The starting design was an antibody Fv directed at a Campylobacter toxin of the type II toxin-antitoxin HicA family.

Target sequence: MITKDNLKQVLENLGFKNKNENYVKTINNYTLLIDYKNQSINYPKEIKIHDKTTSNFSHPENFVVFECVHRLLEKGYKAEHLELEPKWNLGRDKKRW

Starting Fv: VH: EVQLQQSGGELAKPGASVKMSCKSSGYTFTDYNMHWAKQAAGAGLEWIGYIDPEDGDTAYNAAFKGKATLAADKSSSTAYMAAAALTSEDSAVYYCARPSGLDASYWGQGTTLTVSS VL: DVLMTQAPLTLPVSLGDQASISCRSSQAYLSRDGNGPLEWYLQKPGQSPALLIYKVSNRASGVPDRFSGSGSGTDFTLKISRVEAEDLGVYYCFQRMETPYTFGGGTKLEIK

This is the structural model for those sequences.
Amino acid sequence: MITKDNLKQVLENLGFKNKNENYVKTINNYTLLIDYKNQSINYPKEIKIHDKTTSNFSHPENFVVFECVHRLLEKGYKAEHLELEPKWNLGRDKKRW
Amino acid sequence: EVQLQQSGGELAKPGASVKMSCKSSGYTFTDYNMHWAKQAAGAGLEWIGYIDPEDGDTAYNAAFKGKATLAADKSSSTAYMAAAALTSEDSAVYYCARPSGLDASYWGQGTTLTVSS
Amino acid sequence: DVLMTQAPLTLPVSLGDQASISCRSSQAYLSRDGNGPLEWYLQKPGQSPALLIYKVSNRASGVPDRFSGSGSGTDFTLKISRVEAEDLGVYYCFQRMETPYTFGGGTKLEIK
């Protein structure tokens, strides 16, 4: 489980570099950045983000999503093939409620 | 108690058209999209498209655009699929389906289309 | 289009074995809860497909607990803890993340 408390160690293990409270890594010309000053996760622009709250430090699940994005980019997935927090009508195909 | 009852098998000549039906019961027809899928003999499943029975809105797999036409009749709770300009490659079992809502999906028994010269 | 790649294509097993079927998508749709409209179907010989798993890991009504789904991102797995004769048939994953909706190519579960 990635938490705010262990995040720095996780980033170092993943090869991120710390510059003035910014942890940065570039993978295939995509830049991932963890901004501790503003407590935000900065994804490459090509990744479509449907809910901005996936980028804050308030929910540990956000760090898990970030690690998954890092892993997919290292496997060679293109950033434009990644979407975060998409909205689907899960559980119901259509219903008037 | 939910049922999707499809029309009987069809035998057609190349160049003809067919229209098959899928009558639903046991749920509110207009609450769910009706999907259609094709399965040629010995092959996997291929999604054709869906229709929203409430307003007639459709989405199609590009591979079936111009081949298949979907329709729905609210008064009879019946969905239809028509296929035009038939060739032997259209020979398959065709299914209608209401895919999963919360915890279940329902499929018709399939309509076998055979296109022979 | 989202390509769904299943492996293996044919899975021979003995009754009582564990079986594992994988499905990989060409695109990733990531949510914090790990869910998405990824489904598993079983088509028994001579029958219509029947839903086993919806939203990645939820068993459909009436599906025994020996079936489990898991995964996230691009990698999804269906596991059968103890295969029974009634489990034989072709398994398909199916994505409804983006139109056109697509099935995997199928995995035939058969007796050794």

The binding outcomes below reflect predicted interface quality, and neither they nor the structures were tested experimentally. Numbering is sequential along each chain. Binder residues are marked heavy-chain or light-chain, and unmarked residues belong to the target.

CDR-L1 lay along a target strand, with light-chain Ala28 and Leu30 making backbone hydrogen bonds to His81, Glu83 and Glu85. The light-chain Leu30 side chain rested against Cys68 and Leu84, while light-chain Arg32 formed salt bridges with Asp51 and Glu85. The heavy chain met the C-terminal loop around Asp93 and Lys94. Each step was compared with the incumbent, the best design up to that point.

## Step 1

Light-chain Gln27Gly + Met97Trp ranked far lower than the starting design. The original side chains had touched His81 and Trp88, respectively. The variant could not be placed reliably, so lost contact and added bulk remained only possible causes.

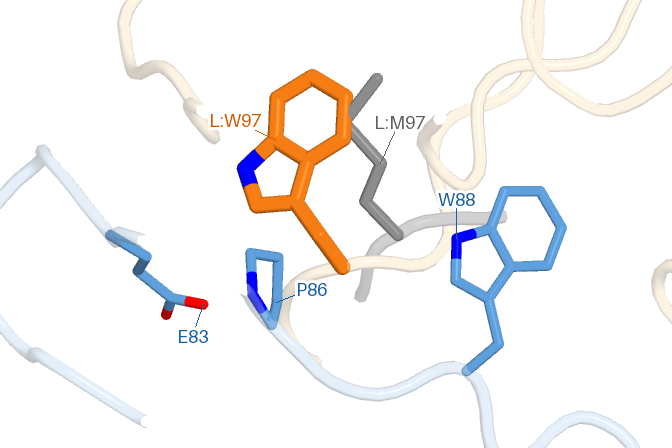
Light-chain Met97Trp near Glu83, Pro86 and Trp88, with the old side chain gray, the new one orange and target residues blue. Each close-up shows one of several predicted models, with close polar atoms joined by dashes; the text follows the consensus of the predictions, so the two can differ.

## Step 2

Heavy-chain His35Tyr with light-chain Tyr29Arg + Leu30Glu + Arg32Gln gave a much poorer predicted binder. No dependable pose emerged. The mutations put a carboxylate at the hydrophobic site by Cys68 and Leu84 and removed the charge paired with Asp51 and Glu85, both plausible costs.

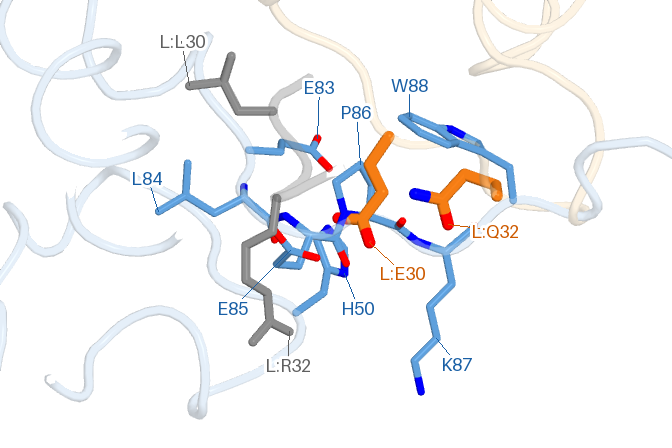
Light-chain Arg32Gln + Leu30Glu overlaid on the earlier pose, near His50 and Glu83 through Trp88.

## Step 3

Heavy-chain Asp31Glu with light-chain Ala28Leu + Pro37Val + Lys55Tyr was far inferior by the score. Light-chain Ala28 had paired with the target backbone, and light-chain Pro37 and Lys55 had touched Leu90. With the variant's position uncertain, no single mutation could be blamed.

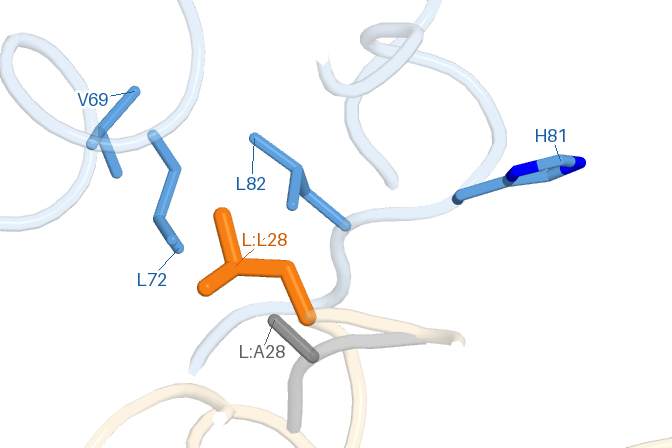
Light-chain Ala28Leu overlaid on the earlier pose, near Val69, Leu72, His81 and Leu82.

## Step 4

Heavy-chain Asn33Ser + Asp52Arg with light-chain Gln27Ala + Lys55Trp also ranked far lower. Heavy-chain Asn33 had hydrogen-bonded to Asp93, and heavy-chain Asp52 had formed a salt bridge with Lys94. Reversing that charge may have introduced repulsion, though no trustworthy pose showed it.

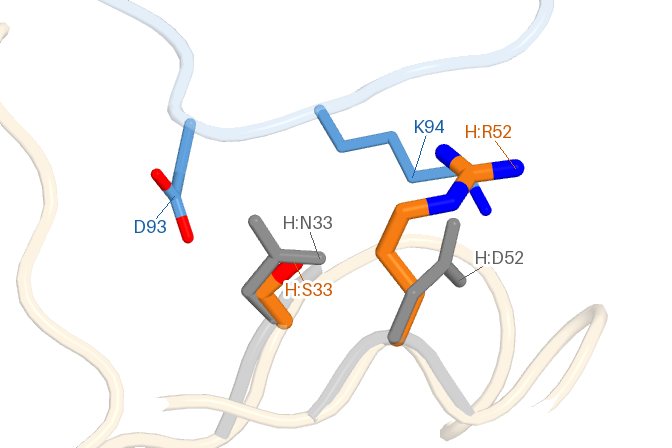
Heavy-chain Asp52Arg + Asn33Ser overlaid on the earlier pose, beside Asp93 and Lys94.

## Step 5

Heavy-chain Gly101Leu with light-chain Leu30Phe + Arg32Gln + Met97Ile produced a much poorer predicted binder. Its placement was unresolved. Glutamine could not reproduce the arginine's salt bridges, and phenylalanine may have fitted poorly against Cys68 and Leu84.

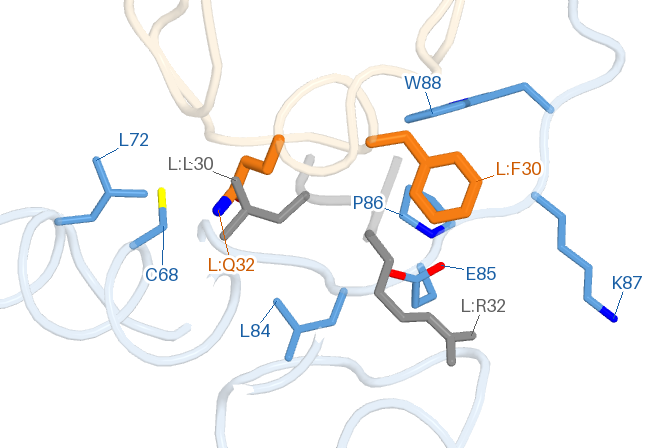
Light-chain Arg32Gln + Leu30Phe overlaid on the earlier pose, near Cys68, Leu72, Leu84 and Glu85.

## Step 6

Heavy-chain Asp52Glu with light-chain Gln27His + Tyr29Phe + Glu98His was superior by the score and became the incumbent. Light-chain Glu98 had sat close to the like-charged Glu83, so histidine plausibly relieved repulsion. Light-chain His27 stayed against His81, and light-chain Phe29 kept Glu83 and Trp88 but left Pro86. Heavy-chain Tyr32 gained contact with Arg92, while the salt bridge to Lys94 disappeared. The gain belonged to the set as a whole.

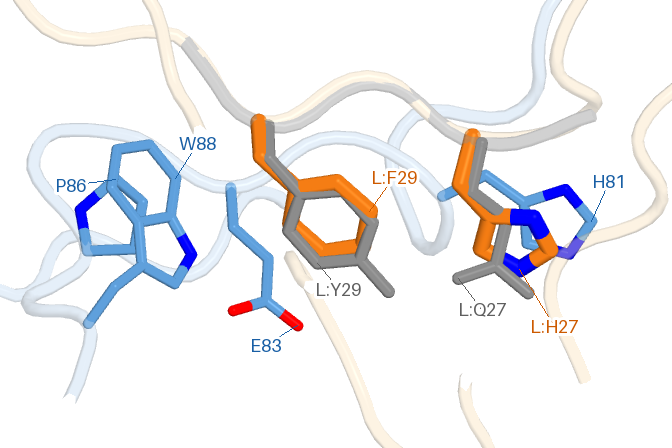
Light-chain Tyr29Phe + Gln27His beside His81, Glu83, Pro86 and Trp88.

## Step 7

Light-chain His27Gln + Leu30Ile ranked far below the new incumbent. Glutamine still touched His81, and isoleucine kept the backbone bonds and hydrophobic contacts while also reaching Val65 and Leu72. These contacts did not explain the drop.

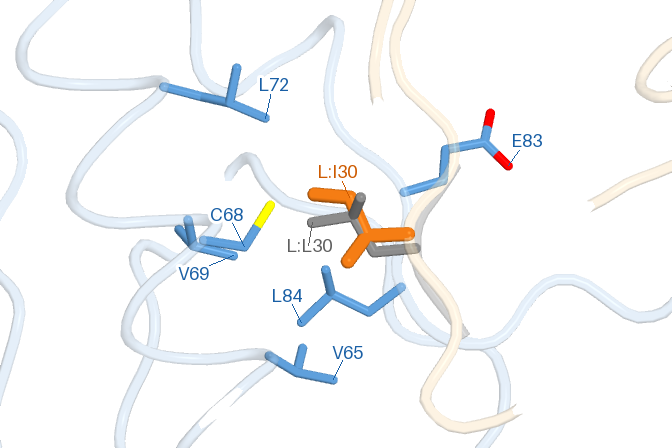
Light-chain Leu30Ile among Val65, Cys68, Val69, Leu72 and Leu84.

## Step 8

Heavy-chain Tyr32Asn with light-chain Arg32Tyr was far inferior by the score. The new light-chain tyrosine kept the backbone bond to Glu85 and contact with Glu61, but lost the salt bridges and the hydrogen bond to Thr53. A neutral ring probably suited this acidic patch poorly. The heavy-chain asparagine also gave up Arg92, bonding instead to the Gly91 backbone.

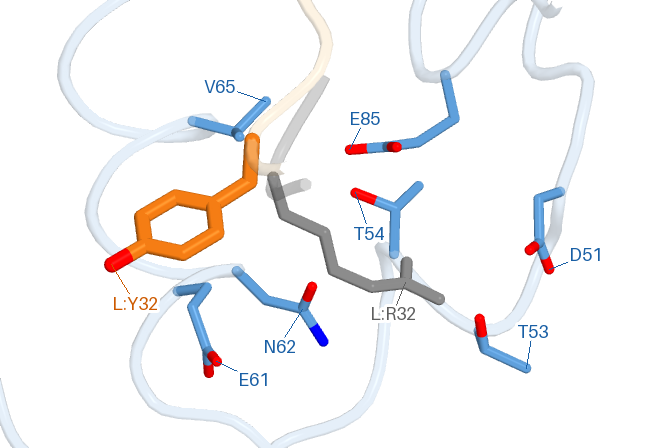
Light-chain Arg32Tyr beside Asp51, Thr53, Glu61 and Glu85.

## Step 9

Heavy-chain Glu52Asp with light-chain His27Gln + Phe29Tyr + Leu30Ile gave a much poorer predicted binder. Isoleucine again reached Val65 and Leu72, but the tyrosine lost Trp88. Light-chain Pro37 left Leu90, and light-chain Met97 lost its backbone bond to Trp88. A looser hold on that loop may have contributed.

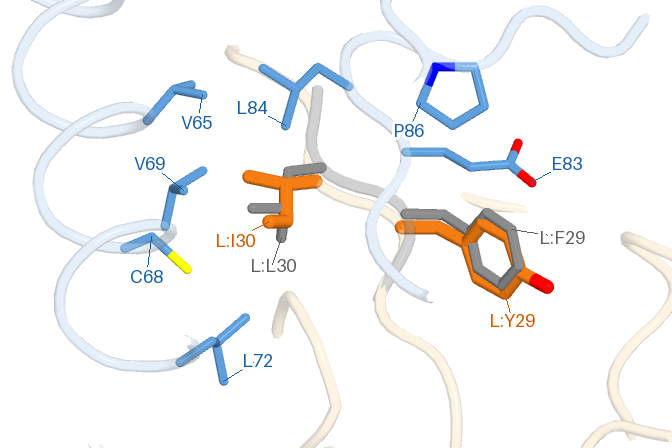
Light-chain Leu30Ile + Phe29Tyr near Val65, Cys68, Leu72, Glu83 and Leu84.

## Step 10

Heavy-chain Asn33Leu with light-chain Leu30Phe + Arg32Tyr + Arg96His ranked far lower. No reliable complex was obtained. Heavy-chain Asn33 and light-chain Arg96 had made little contact in the incumbent, so suspicion fell mainly on the CDR-L1 mutations, which replaced well-connected side chains with aromatic rings.

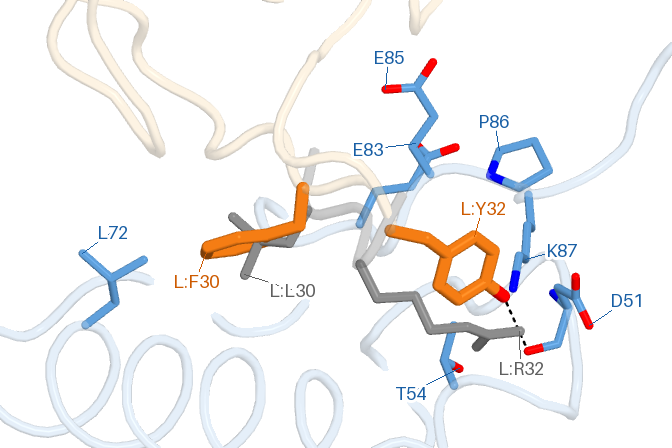
Light-chain Arg32Tyr + Leu30Phe near Asp51, Thr54, Leu72 and Glu85.

## Step 11

Heavy-chain Glu52Asp + Leu102Asp with light-chain His27Gln + Phe29Tyr was far inferior by the score. The salt bridge to Lys94 returned and both light-chain positions kept their partners, although light-chain Met97 lost its backbone bond to Trp88. Heavy-chain position 102 had no stable target contact before or after. The size of the loss was unexplained.

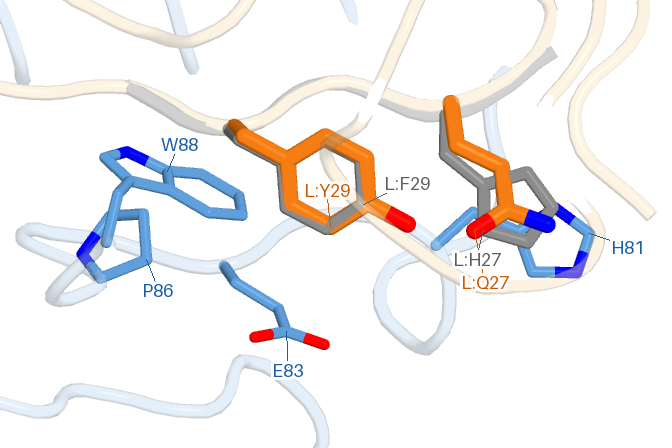
Light-chain Phe29Tyr + His27Gln beside His81, Glu83, Pro86 and Trp88.

## Step 12

Light-chain Asp33Asn + Tyr101Val made a better predicted binder and was carried forward. The aspartate had lain near Glu85, and the neutral amide removed that like-charge pairing without making a steady contact itself. Valine touched Trp97 where tyrosine had not, and so did heavy-chain His35, suggesting that the smaller side chain made room for the indole. Either mutation could have driven the gain. It came despite the loss of light-chain Asp75's salt bridge to Lys75 and light-chain Met97's backbone bond to Trp88.

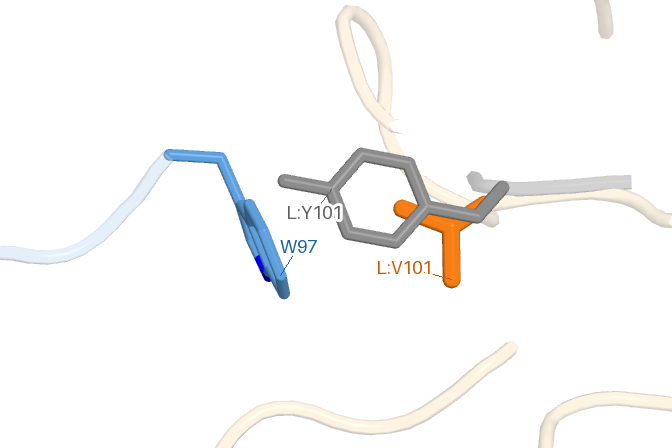
Light-chain Tyr101Val beside Trp97.

## Step 13

Heavy-chain Glu52Asp + Gly101Asp with light-chain His27Gln + Phe29Tyr ranked lower than this incumbent. Heavy-chain Asp52 bridged to Lys94, heavy-chain Asp101 touched Arg92, and the glutamine hydrogen-bonded to Glu83 and the His81 backbone. Light-chain Met97 lost Lys87, but the mostly added contacts offered no clear reason for the decline.

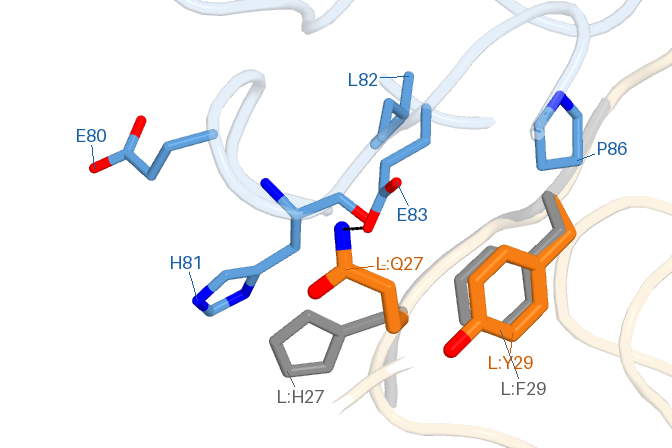
Light-chain His27Gln + Phe29Tyr beside His81, Leu82, Glu83 and Pro86.

## Step 14

Light-chain Ser31Gly + Gly36Ala was inferior by the score. Serine had rested against Glu85, which glycine only grazed, and alanine added little at Trp88. Light-chain Leu30 also lost Cys68. A less firmly seated CDR-L1 may have outweighed new heavy-chain salt bridges to Lys94 and Lys95.

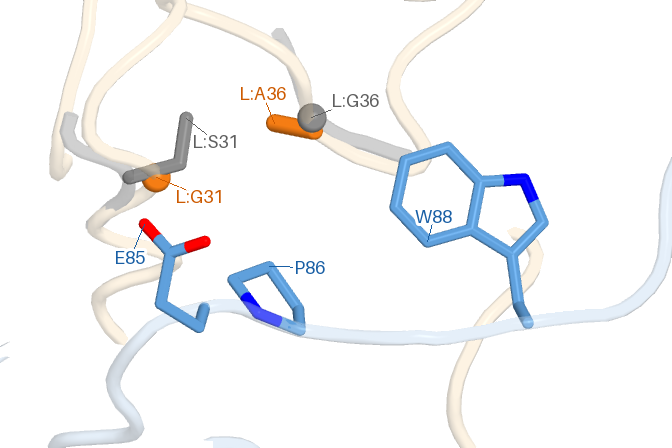
Light-chain Ser31Gly + Gly36Ala near Glu85, Pro86 and Trp88.

## Step 15

Heavy-chain Thr58Asp with light-chain Arg32Tyr was a much poorer predicted binder. Heavy-chain position 58 made no lasting target contact in either form. Tyrosine again forfeited the salt bridges to Asp51 and Glu85 and the hydrogen bonding to Thr53, making the missing guanidinium the likeliest cause.

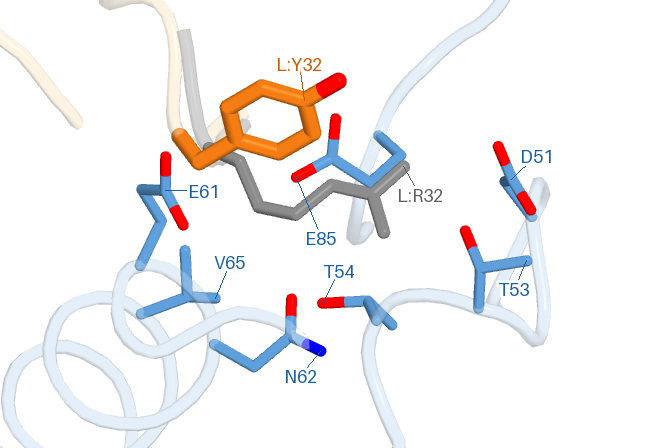
Light-chain Arg32Tyr near Asp51, Thr53, Thr54, Asn62 and Glu85.

## Step 16

Heavy-chain Leu102Met with light-chain Phe29Leu + Arg32Met + Val101Leu ranked far lower. The variant had no credible pose. Methionine offered much of arginine's reach without its charge, while the other mutations altered side chains that had met Leu90, Glu83 and Trp97.

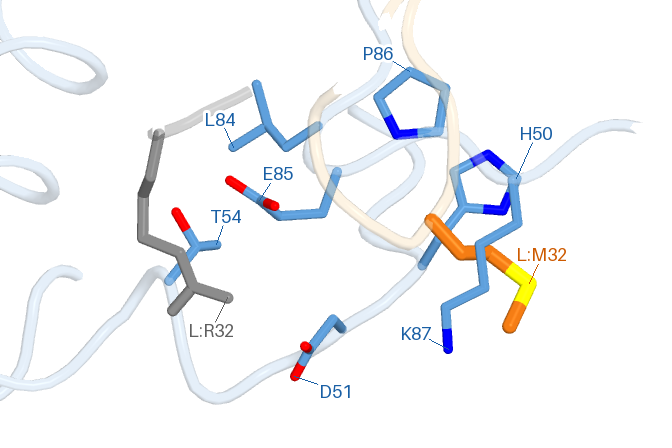
Light-chain Arg32Met overlaid on the earlier pose, near Asp51, Thr54 and Glu85.

## Step 17

Heavy-chain Gly101Asp with light-chain Gly36Pro was far inferior by the score. The aspartate only brushed Arg96. Proline gained contact with Trp88, but light-chain Ala28 left Leu82 and light-chain Met97 left Pro86. Replacing flexible glycines may have strained the loops, though the contacts did not establish this.

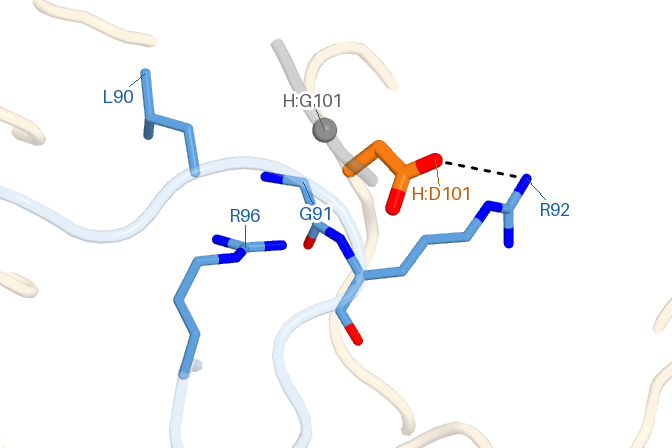
Heavy-chain Gly101Asp near Leu90, Gly91, Arg92 and Arg96.

## The final design and the target's preferences

The best design came from step 12 and combined heavy-chain Asp52Glu with light-chain Gln27His + Tyr29Phe + Asp33Asn + Glu98His + Tyr101Val. It ranked far higher than the start, with a moderately confident predicted interface.

Final Fv: VH: EVQLQQSGGELAKPGASVKMSCKSSGYTFTDYNMHWAKQAAGAGLEWIGYIEPEDGDTAYNAAFKGKATLAADKSSSTAYMAAAALTSEDSAVYYCARPSGLDASYWGQGTTLTVSS VL: DVLMTQAPLTLPVSLGDQASISCRSSHAFLSRNGNGPLEWYLQKPGQSPALLIYKVSNRASGVPDRFSGSGSGTDFTLKISRVEAEDLGVYYCFQRMHTPVTFGGGTKLEIK

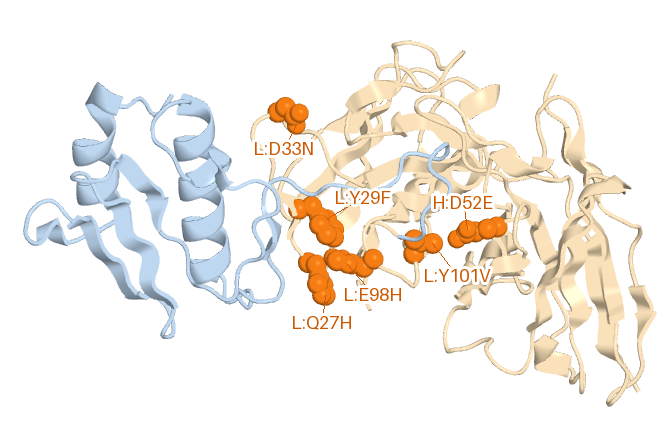
The final complex, with the target pale blue, the binder pale orange and side chains that differ from the start as orange spheres.

The predictions favored an interface built on CDR-L1, with light-chain Ala28 and Leu30 bonded to the target backbone from His81 to Glu85. They favored leucine at light-chain position 30, against Cys68, Val69 and Leu84, and arginine at light-chain position 32, between Asp51 and Glu85. Every variant replacing either ranked far lower, although each carried other mutations too.

Around this core, the preferred designs had light-chain His27 against His81, light-chain Phe29 against Glu83, and a small hydrophobic side chain at light-chain position 101 beside Trp97. The predictions also favored avoiding acidic residues at light-chain positions 33 and 98, near Glu85 and Glu83, and keeping light-chain Ser31, light-chain Gly36 and heavy-chain Gly101, all on evidence from combined mutations. Added salt bridges to the target's lysine-rich tail did not compensate for changes elsewhere.